The target was the minor tail protein: MAYQKSYRTVVPLEPGTDRDVALWLVRESFERKAEGDALVLVEFAHRDVDAADLPPKAEKQLGRPLTDFEFVEYTGVGRRAEAV

The starting binder was a nanobody, numbered sequentially along its chain: AVQLQASGGGFVQPGGSLRLSCAASGFTVRRYIMGWFRQAPGKEREFVSAINFALGITYYADSVKGRFTISRDNSKNTVYLQMNSLRAEDTATYYCARLLFFDFGADNLEDDVDVWGQGTQVTVSS

Predicted complex (target, then binder):
């Protein structure tokens, strides 16, 4: 049984997207994923990423030019809620 | 209880259209990423489309790009897949899904699904 897991996603954002809304939504998603893994989310971070660093298939899955978007990578760590 | 009920499948000739519906209960679709997957006989289940409601971002498999449109009805807690210009290779059982997050650009997107709906059959045949 894992005592720690990492979570990562990259989200394409249209210009003008409220970045605080995106942050809150992705954090909530990581918290739910951690809960399903019987872990508690203890780290959450984000950074802007260049289109050149995107996973394979990214442009095909969007169906639009990558230049239409800004990309943010979100990372998190879930850890066992160890008590005494 | 969290449930997803997919409907709207049927028989259609090549070039035709169908609209699939996915009614959600036990949660609000606006707070999740919702998606469609499909499985043809003898093949693995594959990603079709997904929508992040709050951010308004839609995703499509390359094979359906330009022909399928994912959407929602805010008043009915329901996700739709409008399928146009249908082809024989679109024949499959279609599944609605709730995703915790979408691993954009990756393979094995069904690993992000936490709730599956029942399938609805789409058959495209002349």
């Amino acid at each position: 049984m894992a005592y720690q897991k990492s979570y990562r996603t990259v989200v394409p954002l249209e210009p003008g997207t409220d970045r605080d809304v995106a942050l809150w939504l992705v954090r909530e998603s990581f918290e739910r994923k951690a809960e399903g893994d019987a872990l508690v989310l203890v780290e959450f971070a984000h950074r802007d990423v260049d289109a050149a660093d995107l996973p394979p298939k990214a442009e095909k899955q969007l169906g639009r030019p990558l230049t239409d978007f800004e990309f943010v990578e979100y990372t998190g760590v879930g850890r066992r809620a160890e008590a005494v | 209880a969290v449930q997803l009920q997919a409907s709207g499948g049927g028989f259609v000739q090549p070039g035709g259209s169908l609209r699939l519906s996915c009614a959600a209960s036990g949660f609000t679709v606006r707070r999740y990423i919702m998606g469609w997957f499909r499985q043809a006989p003898g093949k693995e289940r594959e990603f079709v489309s997904a929508i992040n409601f709050a951010l308004g971002i839609t995703y499509y498999a390359d094979s359906v790009k330009g022909r399928f449109t994912i959407s929602r009805d805010n008043s009915k807690n329901t996700v739709y897949l409008q399928m146009n210009s249908l082809r024989a290779e679109d024949t499959a059982t279609y599944y609605c899904a709730r995703l915790l997050f979408f691993d954009f650009g990756a393979d094995n997107l069904e690993d992000d699904v936490d709730v599956w709906g029942q399938g609805t059959q789409v058959t495209v045949s002349s």

All structures and outcomes described here were predicted by computation, and none was measured.

## Step 1: Y59L

In the binder's CDR2, Tyr59 rested against the target's Pro12 and Leu62. Replacing it with leucine was predicted to diminish binding, and the starting design remained the parent, the best design so far. The model could not place the variant reliably, but leucine may have been too short to span both target residues.

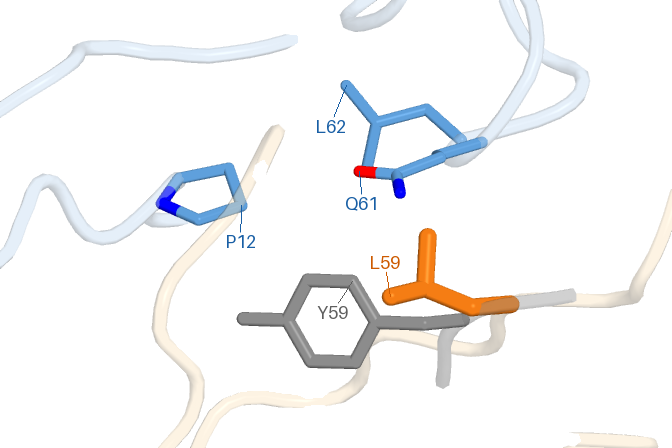
Y59L beside target Pro12, Gln61 and Leu62, with the old side chain in gray, the new one in orange and the target's residues in blue. In every panel, a dashed line is a polar contact in that particular model; the description keeps to bonds found in a majority of the models.

## Step 2: G105D and L109Y

In CDR3, the backbone of Gly105 hydrogen-bonded to the target's Gln61, which Leu109 only grazed. With aspartate and tyrosine in their places, the design was more likely to bind, by the model, and became the parent.

Asp105 formed a salt bridge with target Arg8 and lay against Pro55, while Tyr109 hydrogen-bonded to target Lys57 and Gln61. Lys57 also gained bonds to the binder's backbone at 104 and 106, but lost its salt bridge with Asp107. The added polar contacts probably helped, though neither edit was tested alone.

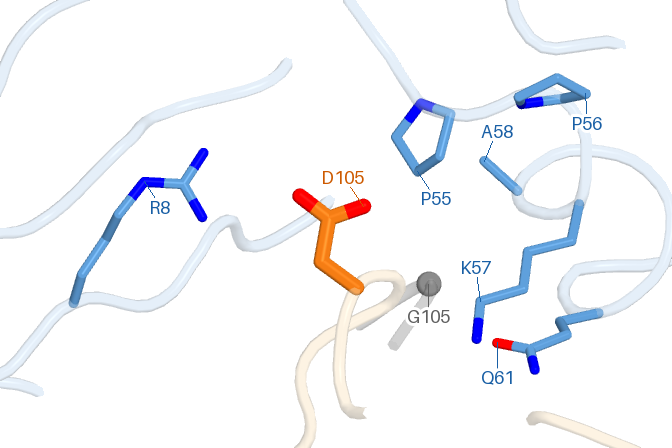
G105D with target Arg8, Pro55, Lys57 and Gln61.

## Step 3: I57Y

Ile57 in CDR2 sat against the target's Pro12 and Phe69. Tyrosine here was predicted to diminish binding sharply and was dropped. No dependable structure emerged, but a long ring with a polar tip may fit poorly on a nonpolar patch that accommodated compact isoleucine.

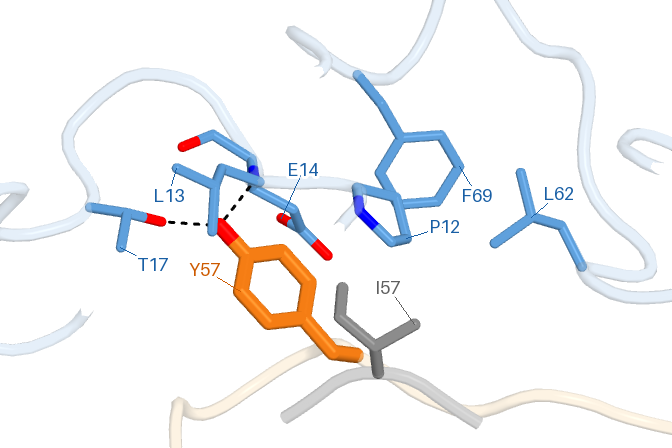
I57Y with target Pro12, Leu13, Glu14 and Phe69.

## Step 4: D111L

Asp111 in CDR3 made only glancing contact with the target's Lys33. The leucine variant was far less likely to bind, by the model, and the parent stayed. Its placement was uncertain, and so faint an original contact does not explain the loss. The aspartate may have supported the loop's shape or attracted nearby positive charge.

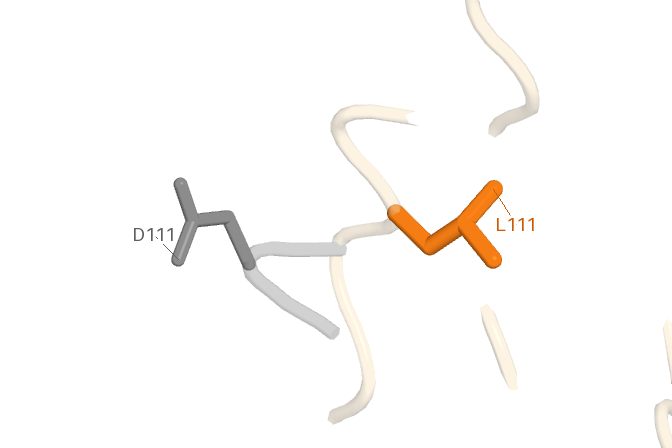
D111L laid onto the parent's pose, with no target residue close enough to draw.

## Step 5: Y32H and F101T

Tyr32 in CDR1 lay against the target's Arg32 and hydrogen-bonded to it, while Phe101 in CDR3 pressed on target Phe30 and Lys33. Together, the edits were predicted to diminish binding, and neither was kept.

His32 had no lasting contact with the target. Thr101 retained both partners and added a hydrogen bond to Lys33, but neighboring Phe102 left target Gln61. Trading two large rings for smaller groups probably cost more than the new bond returned.

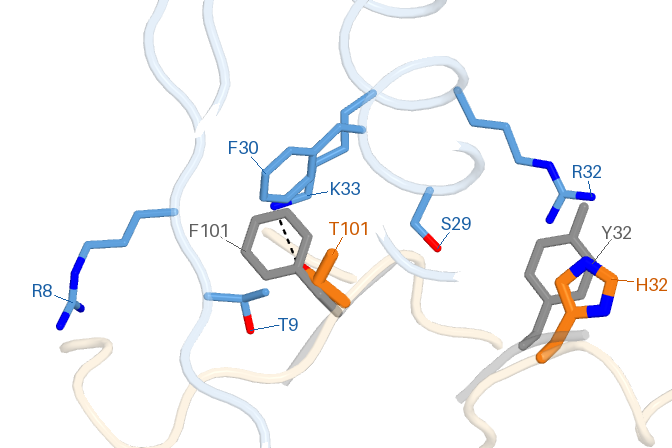
F101T and Y32H with target Phe30, Arg32 and Lys33.

## Step 6: L100Y and F101G

In CDR3, Leu100 touched the target's Lys33 and made a backbone hydrogen bond to Ser29, while Phe101 covered target Phe30 and Lys33. By the model, the double variant was less likely to bind, so it was set aside. Its position on the target was unresolved. Glycine removed a ring and may have loosened the loop, but this step alone could not separate the edits.

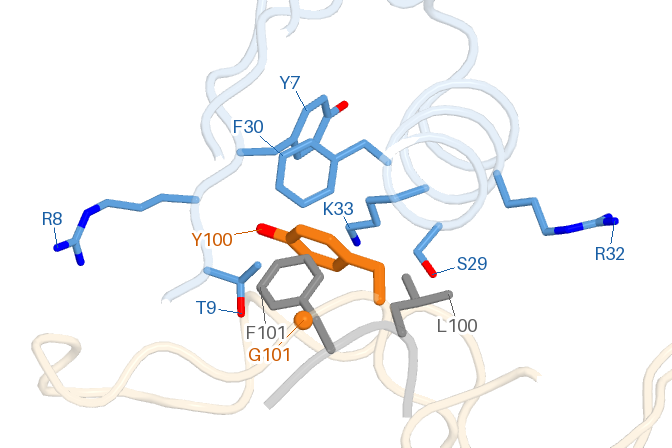
L100Y and F101G with target Ser29, Phe30, Arg32 and Lys33.

## Step 7: Y32N and D103N

Both edits put asparagine opposite a target arginine: Tyr32 had packed and hydrogen-bonded against Arg32, and Asp103 in CDR3 had a salt bridge with Arg8. The pair was predicted to diminish binding and was not carried forward.

Asn32 kept a hydrogen bond without the packing, and Asn103 exchanged the salt bridge for contact and a hydrogen bond with target Thr9. The binder's Arg31 also lost its salt bridge with target Glu28. Neutral amides seemed poor substitutes for the ring and the charge.

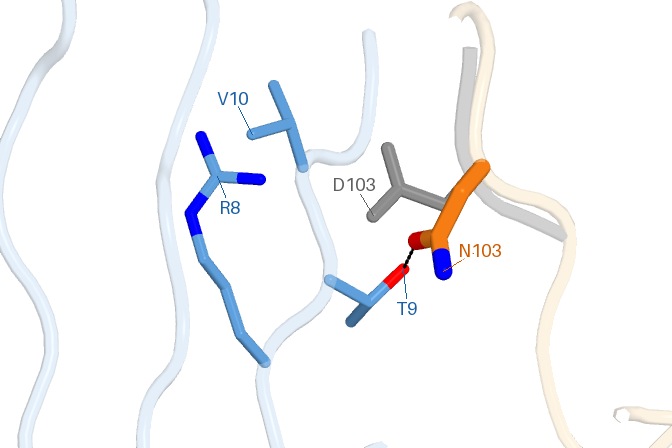
D103N with target Arg8, Thr9 and Val10.

## Step 8: Y32W and F104W

Tyr32 leaned on target Arg32, and Phe104 in CDR3 occupied a nonpolar pocket lined by the target's Pro12, Pro55, Ala58, Leu62 and Phe71. With tryptophan at both positions, the design was much less likely to bind, by the model, and was discarded. Excess bulk is a plausible cause, but there was no trustworthy pose to show at which site.

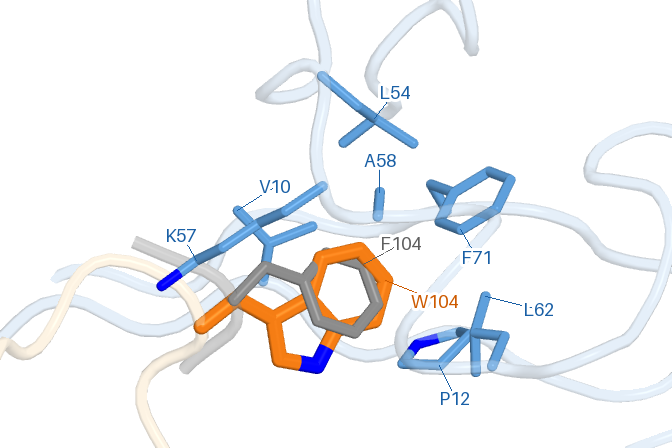
F104W with target Val10, Pro12, Ala58, Leu62 and Phe71.

## Step 9: L100Y

Leu100, which contacted the target's Ser29 and Lys33, was now changed alone. The edit was predicted to boost binding and gave the new parent.

Tyr100 preserved both contacts and also lay against target Arg32, although the binder's Asp112 lost a salt bridge with Lys33 and Phe102 left target Gln61. An aromatic ring probably suits the long side chains of arginine and lysine. This result also pointed to F101G as the harmful edit in step 6.

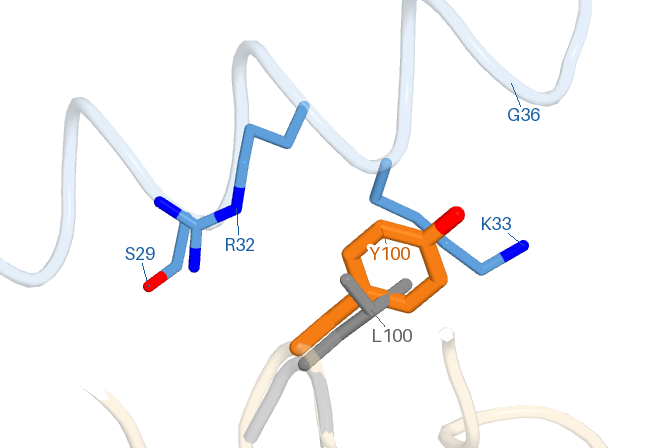
L100Y with target Ser29, Arg32, Lys33 and Gly36.

## Step 10: F101Y and F104W

Phe101 now touched the target's Thr9, Phe30 and Lys33, while Phe104 remained in the pocket. Enlarging both left the design less likely to bind, by the model, and the parent stood.

Tyr101 exchanged target Thr9 for Tyr7, and Trp104 added target Leu54 and Leu62 to its partners. These contacts do not explain the decline, though a larger ring can touch more residues while fitting less comfortably.

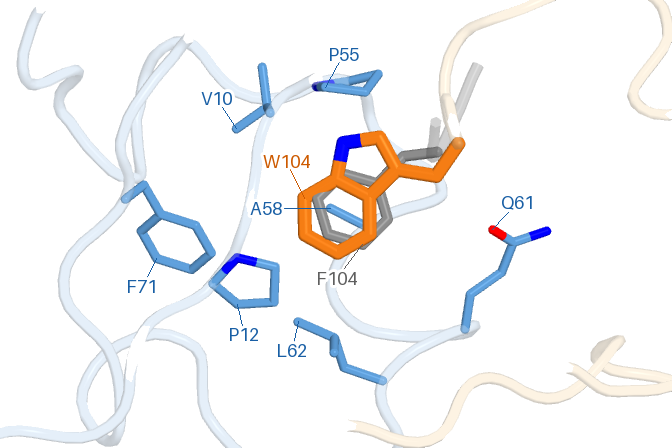
F104W with target Pro12, Pro55, Ala58, Leu62 and Phe71.

## Step 11: F104M and D114S

Besides filling the pocket, Phe104 made a backbone hydrogen bond to target Lys57. Asp114, late in CDR3, only brushed target Arg32. The edits left predicted binding about the same, and the parent was retained.

Met104 settled against the target's Val10, Pro12, Ala58, Leu62 and Phe71, and Ser114 made no steady contact. The binder's backbone at 103 and 104 gained hydrogen bonds to Thr9 and Val10 on a target strand. The pocket apparently did not require a ring.

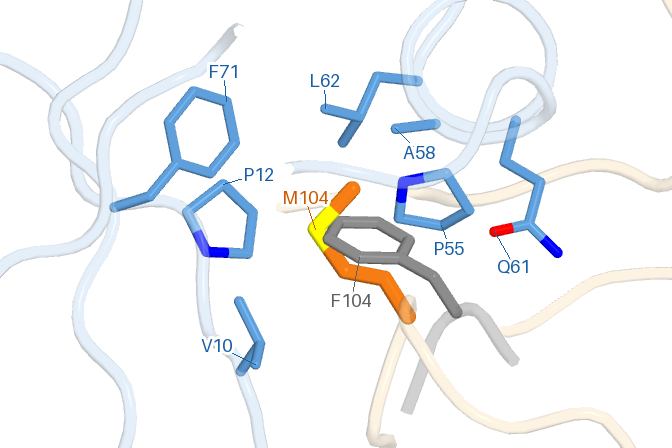
F104M with target Val10, Pro12, Ala58, Leu62 and Phe71.

## Step 12: F104L and D105G

Phe104 sat in the pocket, and Asp105 by now only rested on target Pro55, without its earlier salt bridge. Leucine at 104 with a return to glycine at 105 was predicted to boost binding greatly, and this design became the parent.

Leu104 nestled against the target's Val10, Ala58, Leu62 and Phe71, and its backbone paired with that of Val10. The backbones of Asp103 and Gly105 bonded to target Thr9 and Gln61, respectively, and Asp107 regained its salt bridge with target Lys57. A compact side chain beside a flexible glycine probably let the loop meet both strand and helix, though the credit cannot be divided.

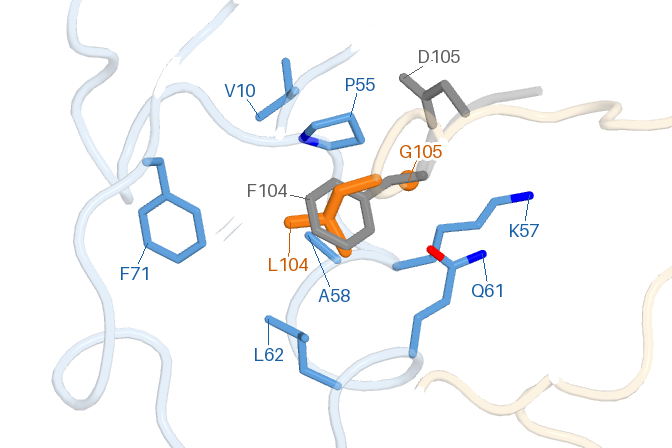
F104L and D105G with target Val10, Lys57, Ala58, Gln61, Leu62 and Phe71.

## Step 13: Y32D and L104F

Tyr32 still lay on target Arg32, and Leu104 held the pocket beside target Val10. By the model, the edited design was far less likely to bind, so both edits were dropped.

Asp32 scarcely reached Arg32 despite its opposite charge. Phe104 filled the pocket, but the backbone bonds from 103 and 104 to the target strand disappeared. Lost packing at 32 and poorer strand pairing may both have contributed.

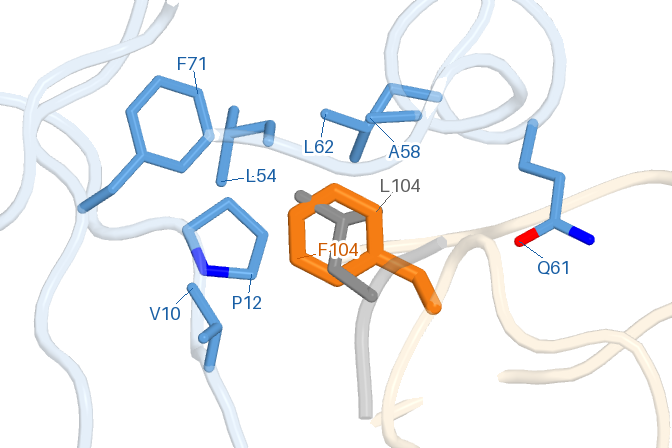
L104F with target Val10, Pro12, Leu54, Ala58, Leu62 and Phe71.

## Step 14: Y100F

Tyr100 lay against the target's Arg32 and Lys33, with its backbone bonded to Ser29. Removing just its hydroxyl was predicted to diminish binding, and tyrosine stayed. Phe100 made the same contacts, so they do not explain the difference. A polar tip may simply suit these charged surroundings better.

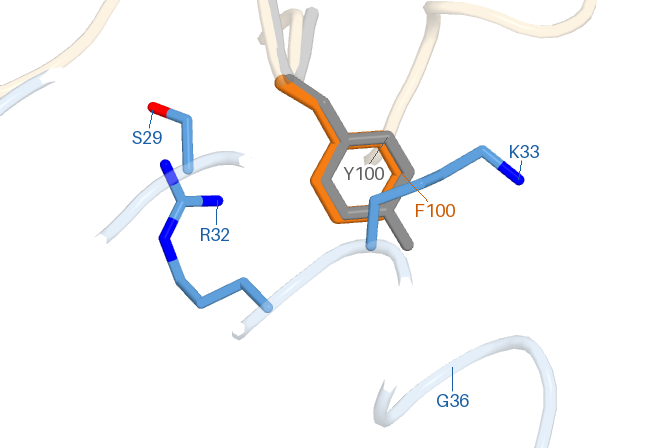
Y100F with target Ser29, Arg32 and Lys33.

## Step 15: G105N and D111Y

Gly105 bonded through its backbone to target Gln61, and Asp111 lightly touched target Lys33. These edits were predicted to diminish binding severely and were not kept. The model settled on no reliable arrangement. Asparagine may have constrained the loop, while step 4 suggested that losing Asp111 could be costly by itself.

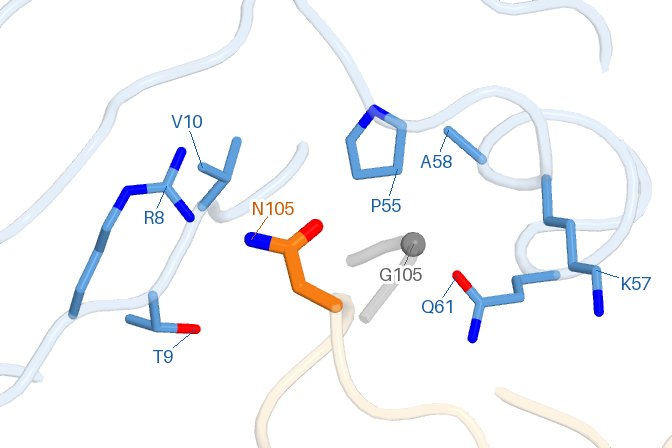
G105N with target Arg8, Pro55, Lys57 and Gln61.

## Step 16: L55I and F102I

Leu55 in CDR2 skimmed the target's Val11, Leu13, Thr17, Ala22 and Leu25. Phe102 in CDR3 touched target Gln61 and made a backbone bond to Thr9. Isoleucine at both positions made the design far less likely to bind, by the model, and the parent was unchanged.

Ile55 rested on target Leu13, and Ile102 kept the Thr9 bond but lost Gln61. The binder's backbone bonds to the target from 103, 104 and 106 also vanished. Branching close to the backbone at 102 may have shifted the loop, although L55I could share the blame.

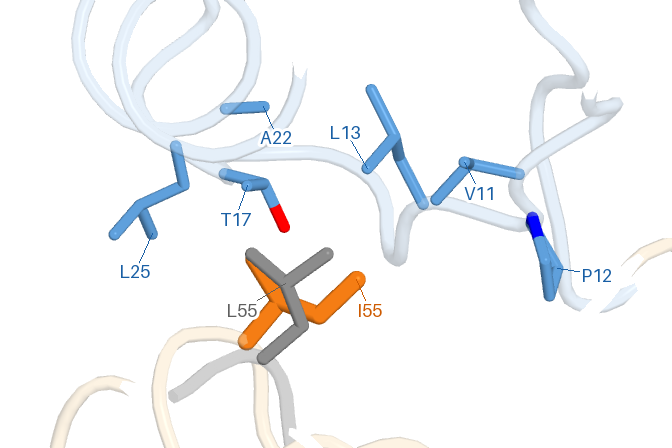
L55I with target Val11, Leu13, Thr17, Ala22 and Leu25.

## The final design and what the target wants

The best design overall came from step 12: AVQLQASGGGFVQPGGSLRLSCAASGFTVRRYIMGWFRQAPGKEREFVSAINFALGITYYADSVKGRFTISRDNSKNTVYLQMNSLRAEDTATYYCARLYFFDLGADNYEDDVDVWGQGTQVTVSS

It differed from the start by L100Y, F104L and L109Y. By the model, it was far more likely to bind, and its interface was predicted with confidence.

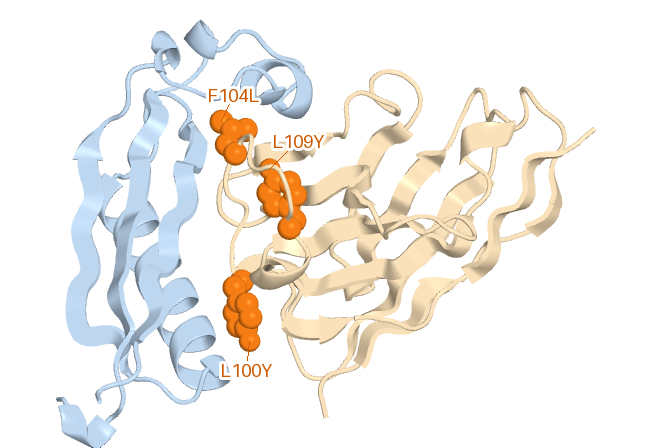
The final complex, with the target in pale blue, the binder in pale orange and the side chains changed from the start as orange spheres.

The predictions favored a CDR3 whose backbone, from 102 to 106, hydrogen-bonded to both the target's strand at Thr9 and Val10 and its helix at Lys57 and Gln61. The best combination placed compact, nonpolar Leu104 in the pocket, with Gly105 beside it. Aromatic side chains were favored just before this stretch: Tyr100 against target Arg32 and Lys33, Phe101 against Phe30 and, less certainly, Phe102 against Gln61.

Around this core, the binder's acidic Asp103 and Asp107 paired with target Arg8 and Lys57, Tyr109 bonded to target Gln61, and Tyr32 covered target Arg32. In CDR2, the predictions favored compact Ile57 and aromatic Tyr59 around target Pro12.

Single edits argued against tyrosine at 57, leucine at 59, phenylalanine at 100 and replacing Asp111 with a nonpolar residue, however slight its contact. Paired edits warned, more tentatively, against replacing Tyr32, shrinking Phe101 or Phe102, neutralizing Asp103 and putting a large ring at 104.